# A nanobody against the signal recognition particle 19 kDa protein

The target is the signal recognition particle 19 kDa protein of Methanobacteriaceae, an RNA-binding component of the particle that directs nascent proteins to membranes.

Target sequence: MNLIIWPTYLDSRKSRSEGRRVPLEYAVESPTASEILRAARKLQLEASMESDRAYPPSWWESSGRVVVEYNGKKSELLPKIARLVRSSRKR

Starting nanobody: QVQLQESGGGLVQAGGSLRLSCAASGRGLSNLQIGWFRQAPGTEREFVAAILWSEGLTYYADSVKGRFTISIDKAKNTVYLQMNSLKPEDTAVYYCAAADIKSRSEEYQYWGQGTQVTVSS

A model of the two together, with the target as the first chain:
């Protein structure tokens, strides 16, 4: 099953109504599709990036998106991706 | 700069349990994601489980979820794979591997030599 992960889903600058899908404690400031792709692949998921896509509620931002082959729950995966992205940034 | 050494492999009957260890040494261990992979003869290497050193965040392949548990003892710089309810299909050489999470590389860069696990029916 293919899941679509928009950077907005993980973005600490966004409210849930603006598209955030993870609790703020796991969220990342301005995450990029490239960071999400790297995290997904480090978890050994089949993933690809679609660079020219804009999240419809935020159509003025062409953030791209990540497509992940995943058969589990999105609510389980998204926080793991967010935490890995955040850990990749911290010194 | 990171060295990994697996241990704990062996022969076990189906339904049994075995615990693998991966001793890590070197610099920058807190930046690592440690993973277990396995390879049976005539097959491609398969991901089993991973743990993020710094936070203990875990992820499992569907084929082992609920049966295997990955954990870390930071005081001993050792990652464990507890394998329960073993099946003949789990027979493989098990490798410990590490990826530097700050690297732009998507691949695991460091690998151990492997330890054989054989599950008899």

The site is rich in basic side chains. It includes the target's helical residues R38, R41, K42, L43, K80, R83, L84, S87 and S88, and loop residues Q44, Y70, N71, R89 and K90. Both chains are numbered sequentially, without an antibody numbering scheme. Every structure and change in binding described here is computed, not measured. Each round edits the working design, the best nanobody so far.

## Round 1: L52→M + D100→E + S105→W

After these edits, the binder is predicted to hold the target far more loosely. Originally, L52 in CDR2 rests against target L84, while in CDR3, D100 hydrogen-bonds through its backbone to target K42 and S105 grazes it. The variant has no reliable pose. Added bulk may crowd the site, but no single edit can be blamed.

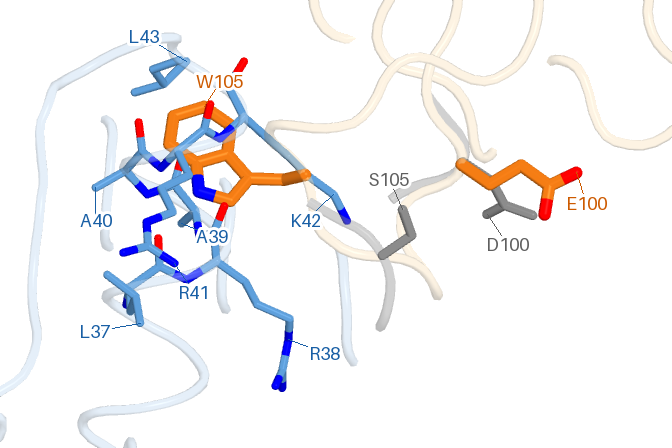
S105→W and D100→E overlaid on the earlier pose near target R38, R41 and K42, with old side chains gray, new ones orange and target residues blue. Only one of the repeated predictions is pictured each time, with dashes for its possible hydrogen bonds; the text follows the consensus of the predictions, so the two can differ.

## Round 2: T58→D + Y59→H + R104→D

The computed verdict on this combination is a gain, and it becomes the working design. In CDR2, D58 keeps the backbone hydrogen bond to target K80, while H59 retains target L43 but gives up L45 and Y70. In CDR3, R104 lay against the like-charged target R38, which D104 only brushes. Relieving that repulsion and adding negative charge plausibly suit this basic surface, although the contributions cannot be separated.

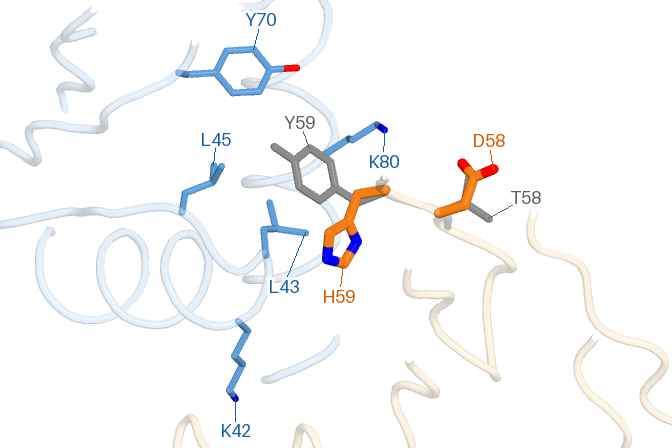
Y59→H and T58→D beside target L43, L45, Y70 and K80.

## Round 3: H59→E

The predicted grip of the H59→E variant loosens sharply. Histidine lay against target L43, whereas glutamate yields no dependable pose. Negative charge is evidently not welcome everywhere, probably because a carboxylate is a poor partner for leucine.

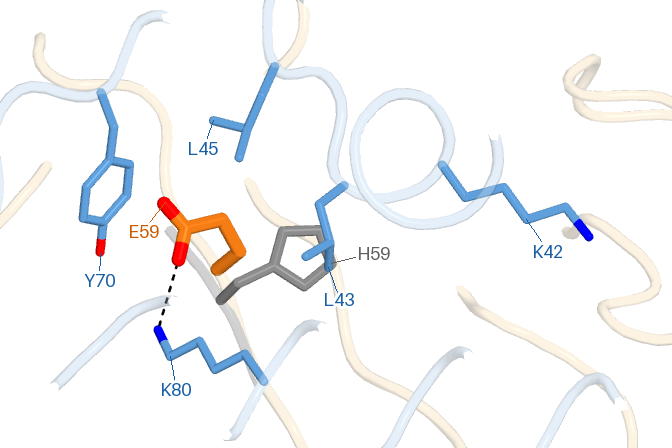
H59→E near target L43, L45 and Y70.

## Round 4: H59→W

Applied to the working design, H59→W favors predicted binding and is carried forward. Tryptophan keeps the contact with target L43, and its broad, largely nonpolar ring may cover the leucine better than histidine does. Elsewhere, binder E106 settles against target K42, and framework F37 leaves target Q44.

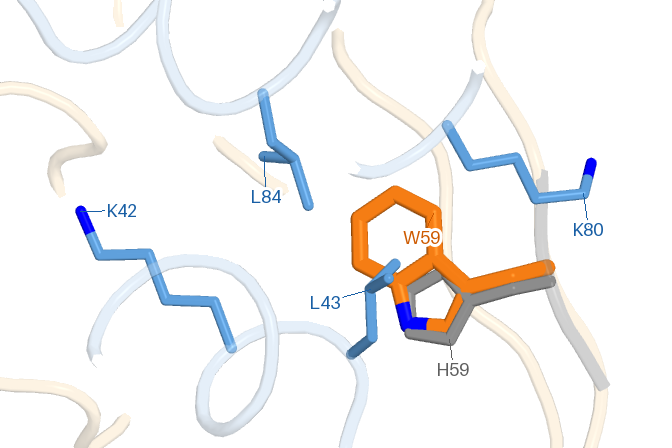
H59→W near target K42, L43 and L84.

## Round 5: D58→T + W59→Y + D104→S

With these edits, the modelled hold on the target is much weaker. T58 preserves the backbone bond to target K80, Y59 reaches target L45 and Y70 as well as L43, and S104 still skims target R38. However, binder K102 loses its hydrogen bonds to the target backbone at S87 and R89. That loss, or the removal of both acidic groups, may outweigh tyrosine's wider contact.

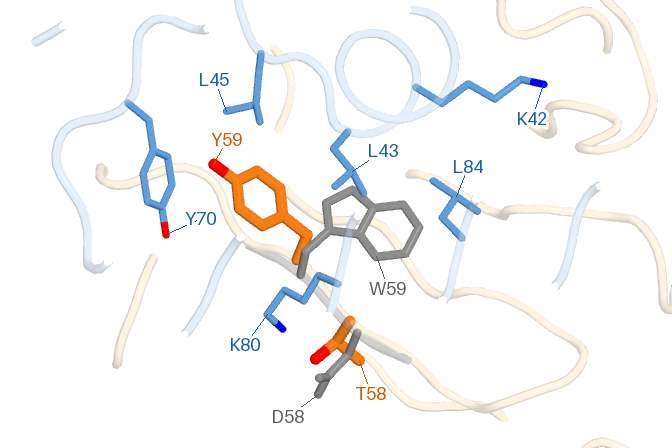
W59→Y and D58→T beside target L43, L45, Y70 and K80.

## Round 6: D104→R + S105→T + Y108→G

For this CDR3 combination, the prediction is a large loss. The original residues only lightly touch target R38, K42 and Q44, respectively, and the variant cannot be placed with confidence. Arginine may revive the repulsion with R38, and glycine may make the loop too flexible.

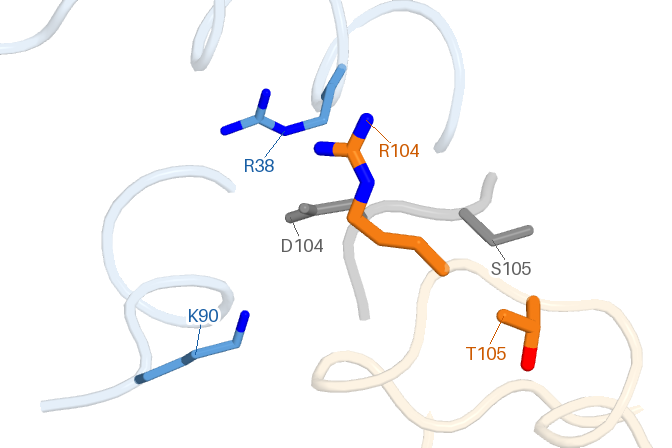
D104→R and S105→T overlaid on the earlier pose near target R38 and K90.

## Round 7: G56→Y

The computed grip neither tightens nor loosens with G56→Y, so glycine stays. Neither residue makes lasting contact with the target from this CDR2 position, which suggests that the ring has nothing to engage.

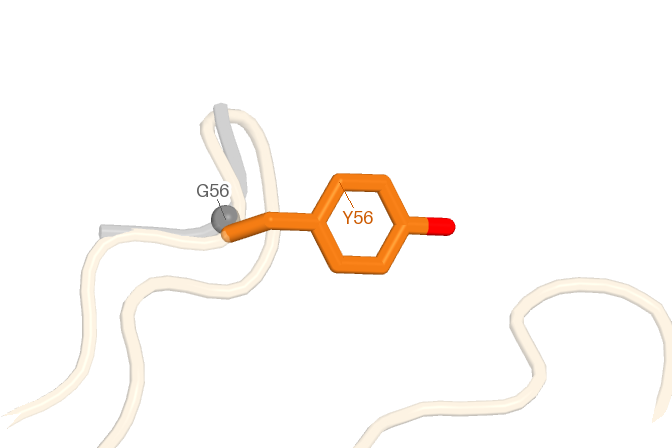
G56→Y, with no target residue close enough to be drawn.

## Round 8: D104→Y

Introducing D104→Y disfavors binding in the model. Tyrosine lies against target R38, which aspartate hardly reached, but binder I101 loses its backbone bond to target K42, and binder K102 trades the backbone of target R89 for that of K90. Near this arginine, negative charge appears more useful than extra contact, although the rearranged bonds may also contribute.

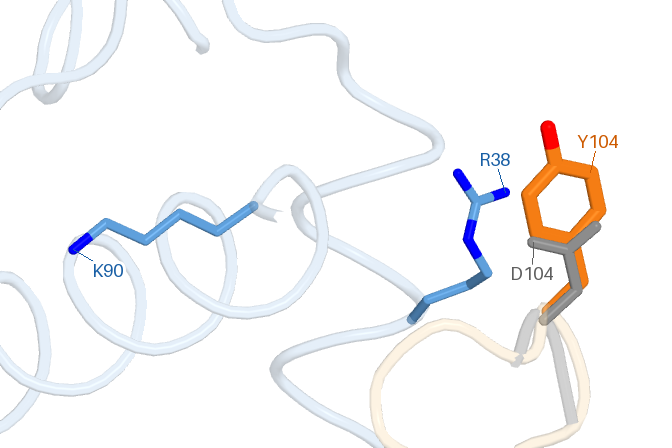
D104→Y near target R38 and K90.

## Round 9: D58→T + I101→V + D104→S

After these edits, the binder is expected to hold on far less tightly. The contacts at positions 58 and 104 persist without their charges. In CDR3, V101 still rests on target S87 but lacks isoleucine's backbone bonds to target K42 and S88, and binder K102 loses its bonds to S87 and R89. Both lost charge and a shifted loop are plausible causes.

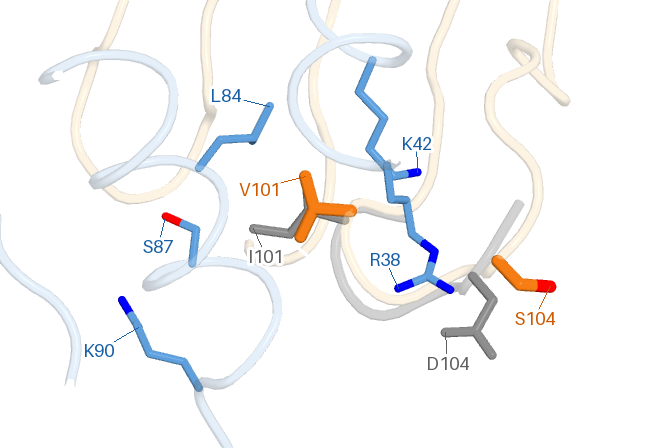
I101→V and D104→S near target R38, K42 and S87.

## Round 10: L32→Y + I101→T + E106→G

The modelled result of this set is a loss. Position 32, in CDR1, has no stable target contact before or after. T101 keeps the backbone bond to target K42 and exchanges the bond to target S88 for one to S87. Glycine gives up E106's packing against target R41 and K42, and removing an acid from beside those basic residues may be costly.

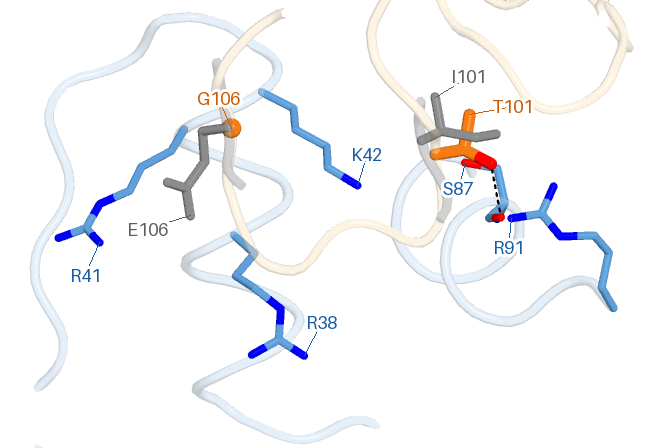
I101→T and E106→G near target R41, K42 and S87.

## Round 11: L52→A + I101→V + K102→R

This variant's predicted grip slackens greatly. Alanine no longer reaches target L84, and V101 lacks the backbone bond to target S88. Whereas K102 bonds to the target backbone at S87 and R89 and lies along K90, arginine only grazes that stretch. Preserving the charge does not preserve the contacts here, though any of the edits could be responsible.

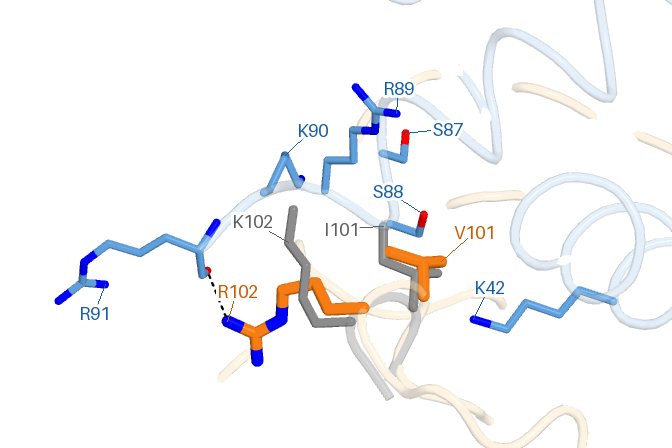
I101→V and K102→R beside target S87, S88, R89 and K90.

## Round 12: L52→V + D58→E + K102→N

Together, these edits strongly disfavor computed binding. The shorter V52 scarcely reaches target L84, while E58 maintains the backbone bond to target K80. N102 bonds to the backbone of target K90 in place of S87 and R89. Thinner nonpolar packing and altered CDR3 anchoring could both matter.

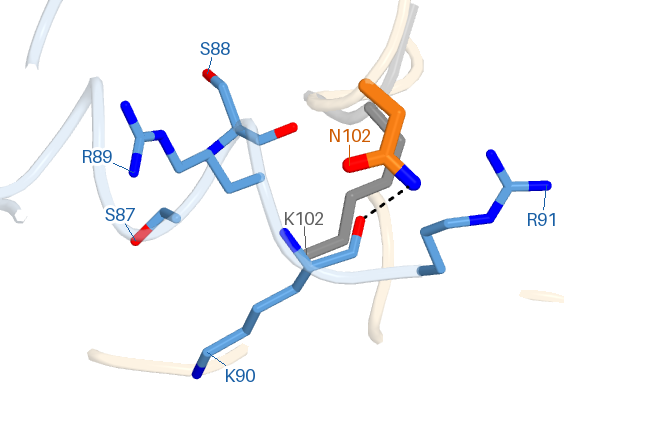
K102→N beside target S87, R89 and K90.

## Round 13: W59→Y + D104→S + E106→F

With this combination, the predicted hold is much looser. Y59 still meets target L43 and S104 remains at the edge of target R38, while F106 keeps target R41 but loses K42. Binder K102 again releases target S87 and R89. The loss of acidic groups facing the basic helix is a possible cause.

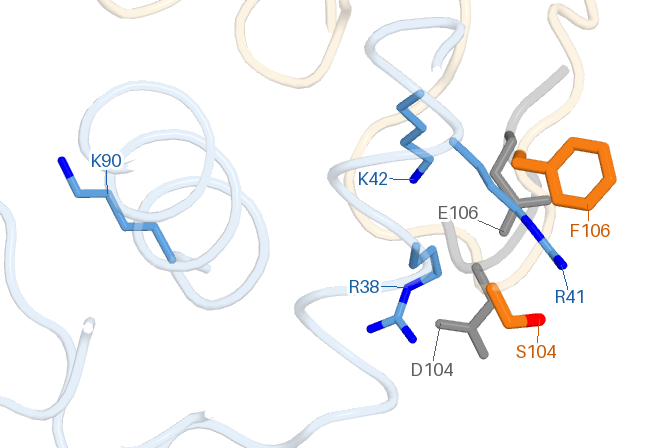
E106→F and D104→S near target R38, R41 and K42.

## Round 14: K102→N

For K102→N alone, the computed verdict is a large loss. As in round 12, asparagine bonds to the backbone of target K90 and abandons S87 and R89, and binder I101 also slips off S87. This edit could therefore account for that earlier result by itself. Lysine's long reach and terminal amine probably suit the target's backbone carbonyls.

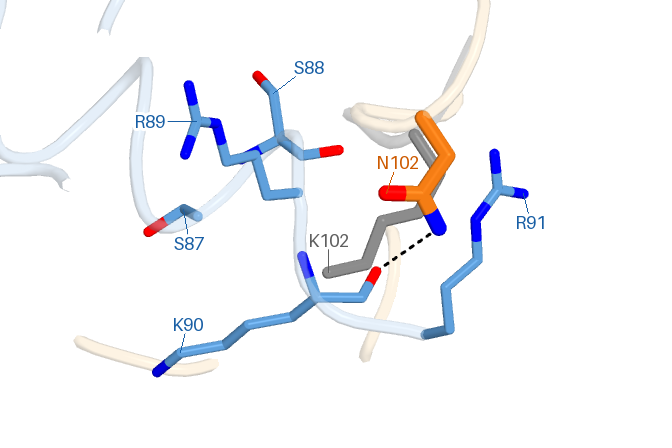
K102→N near target S87, S88, R89 and K90.

## Round 15: L57→F

The modelled grip weakens markedly with L57→F. Like leucine, phenylalanine lies against target K80 and R83, so the local contacts do not explain the result. Binder I101 and K102 lose their bonds to target S87, S88 and R89, suggesting that a bulkier CDR2 residue may unseat CDR3.

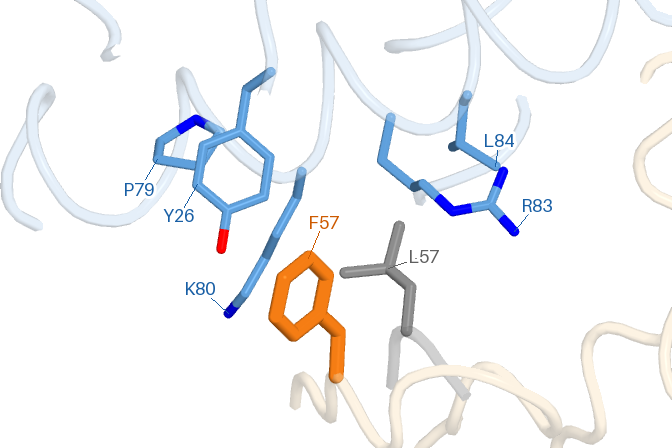
L57→F beside target K80, R83 and L84.

## Round 16: D58→V + D104→T + Y108→L

Applied together, these edits heavily disfavor predicted binding. No credible pose remains in which to follow D58's bond to target K80, or the light contacts of D104 and Y108 with target R38 and Q44. The loss of both aspartates may contribute, as in rounds 5 and 9.

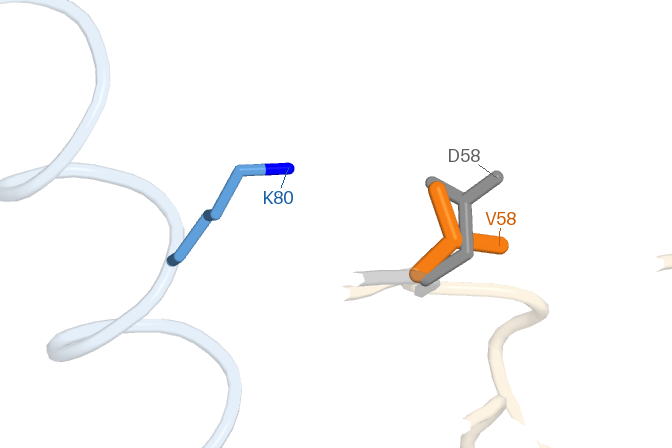
D58→V overlaid on the earlier pose near target K80.

## What the target wants from a binder

The best design comes from round 4 and carries T58→D + Y59→W + R104→D. It is predicted to bind far better than the starting nanobody, with a confidently modelled interface.

Final nanobody: QVQLQESGGGLVQAGGSLRLSCAASGRGLSNLQIGWFRQAPGTEREFVAAILWSEGLDWYADSVKGRFTISIDKAKNTVYLQMNSLKPEDTAVYYCAAADIKSDSEEYQYWGQGTQVTVSS

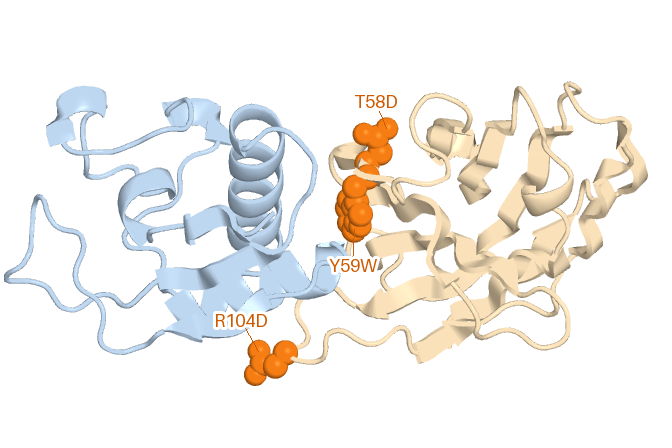
The final complex, with the target pale blue, the binder pale orange and side chains that differ from the start as orange spheres.

In CDR2, the predictions favor tryptophan at position 59 against target L43, and leucine at 57 against target K80 and R83. L52 covers target L84 and E55 forms a salt bridge with target R83, though neither is tested alone. Binder Q33 and framework F47 add contacts with target K42 and Q44.

In CDR3, they favor lysine at 102, bonded to the target backbone at S87 and R89, between the backbone anchors of binder I101 and S103. Acidic side chains at 58, 104 and 106 appear to complement the basic surface, although only D104 is supported by an isolated edit.

The predictions argue against glutamate at 59, phenylalanine at 57, asparagine at 102 and tyrosine at 104, and more tentatively against arginine facing target R38. Extra contact is not enough when it comes with lost charge complementarity or disturbed CDR3 hydrogen bonds.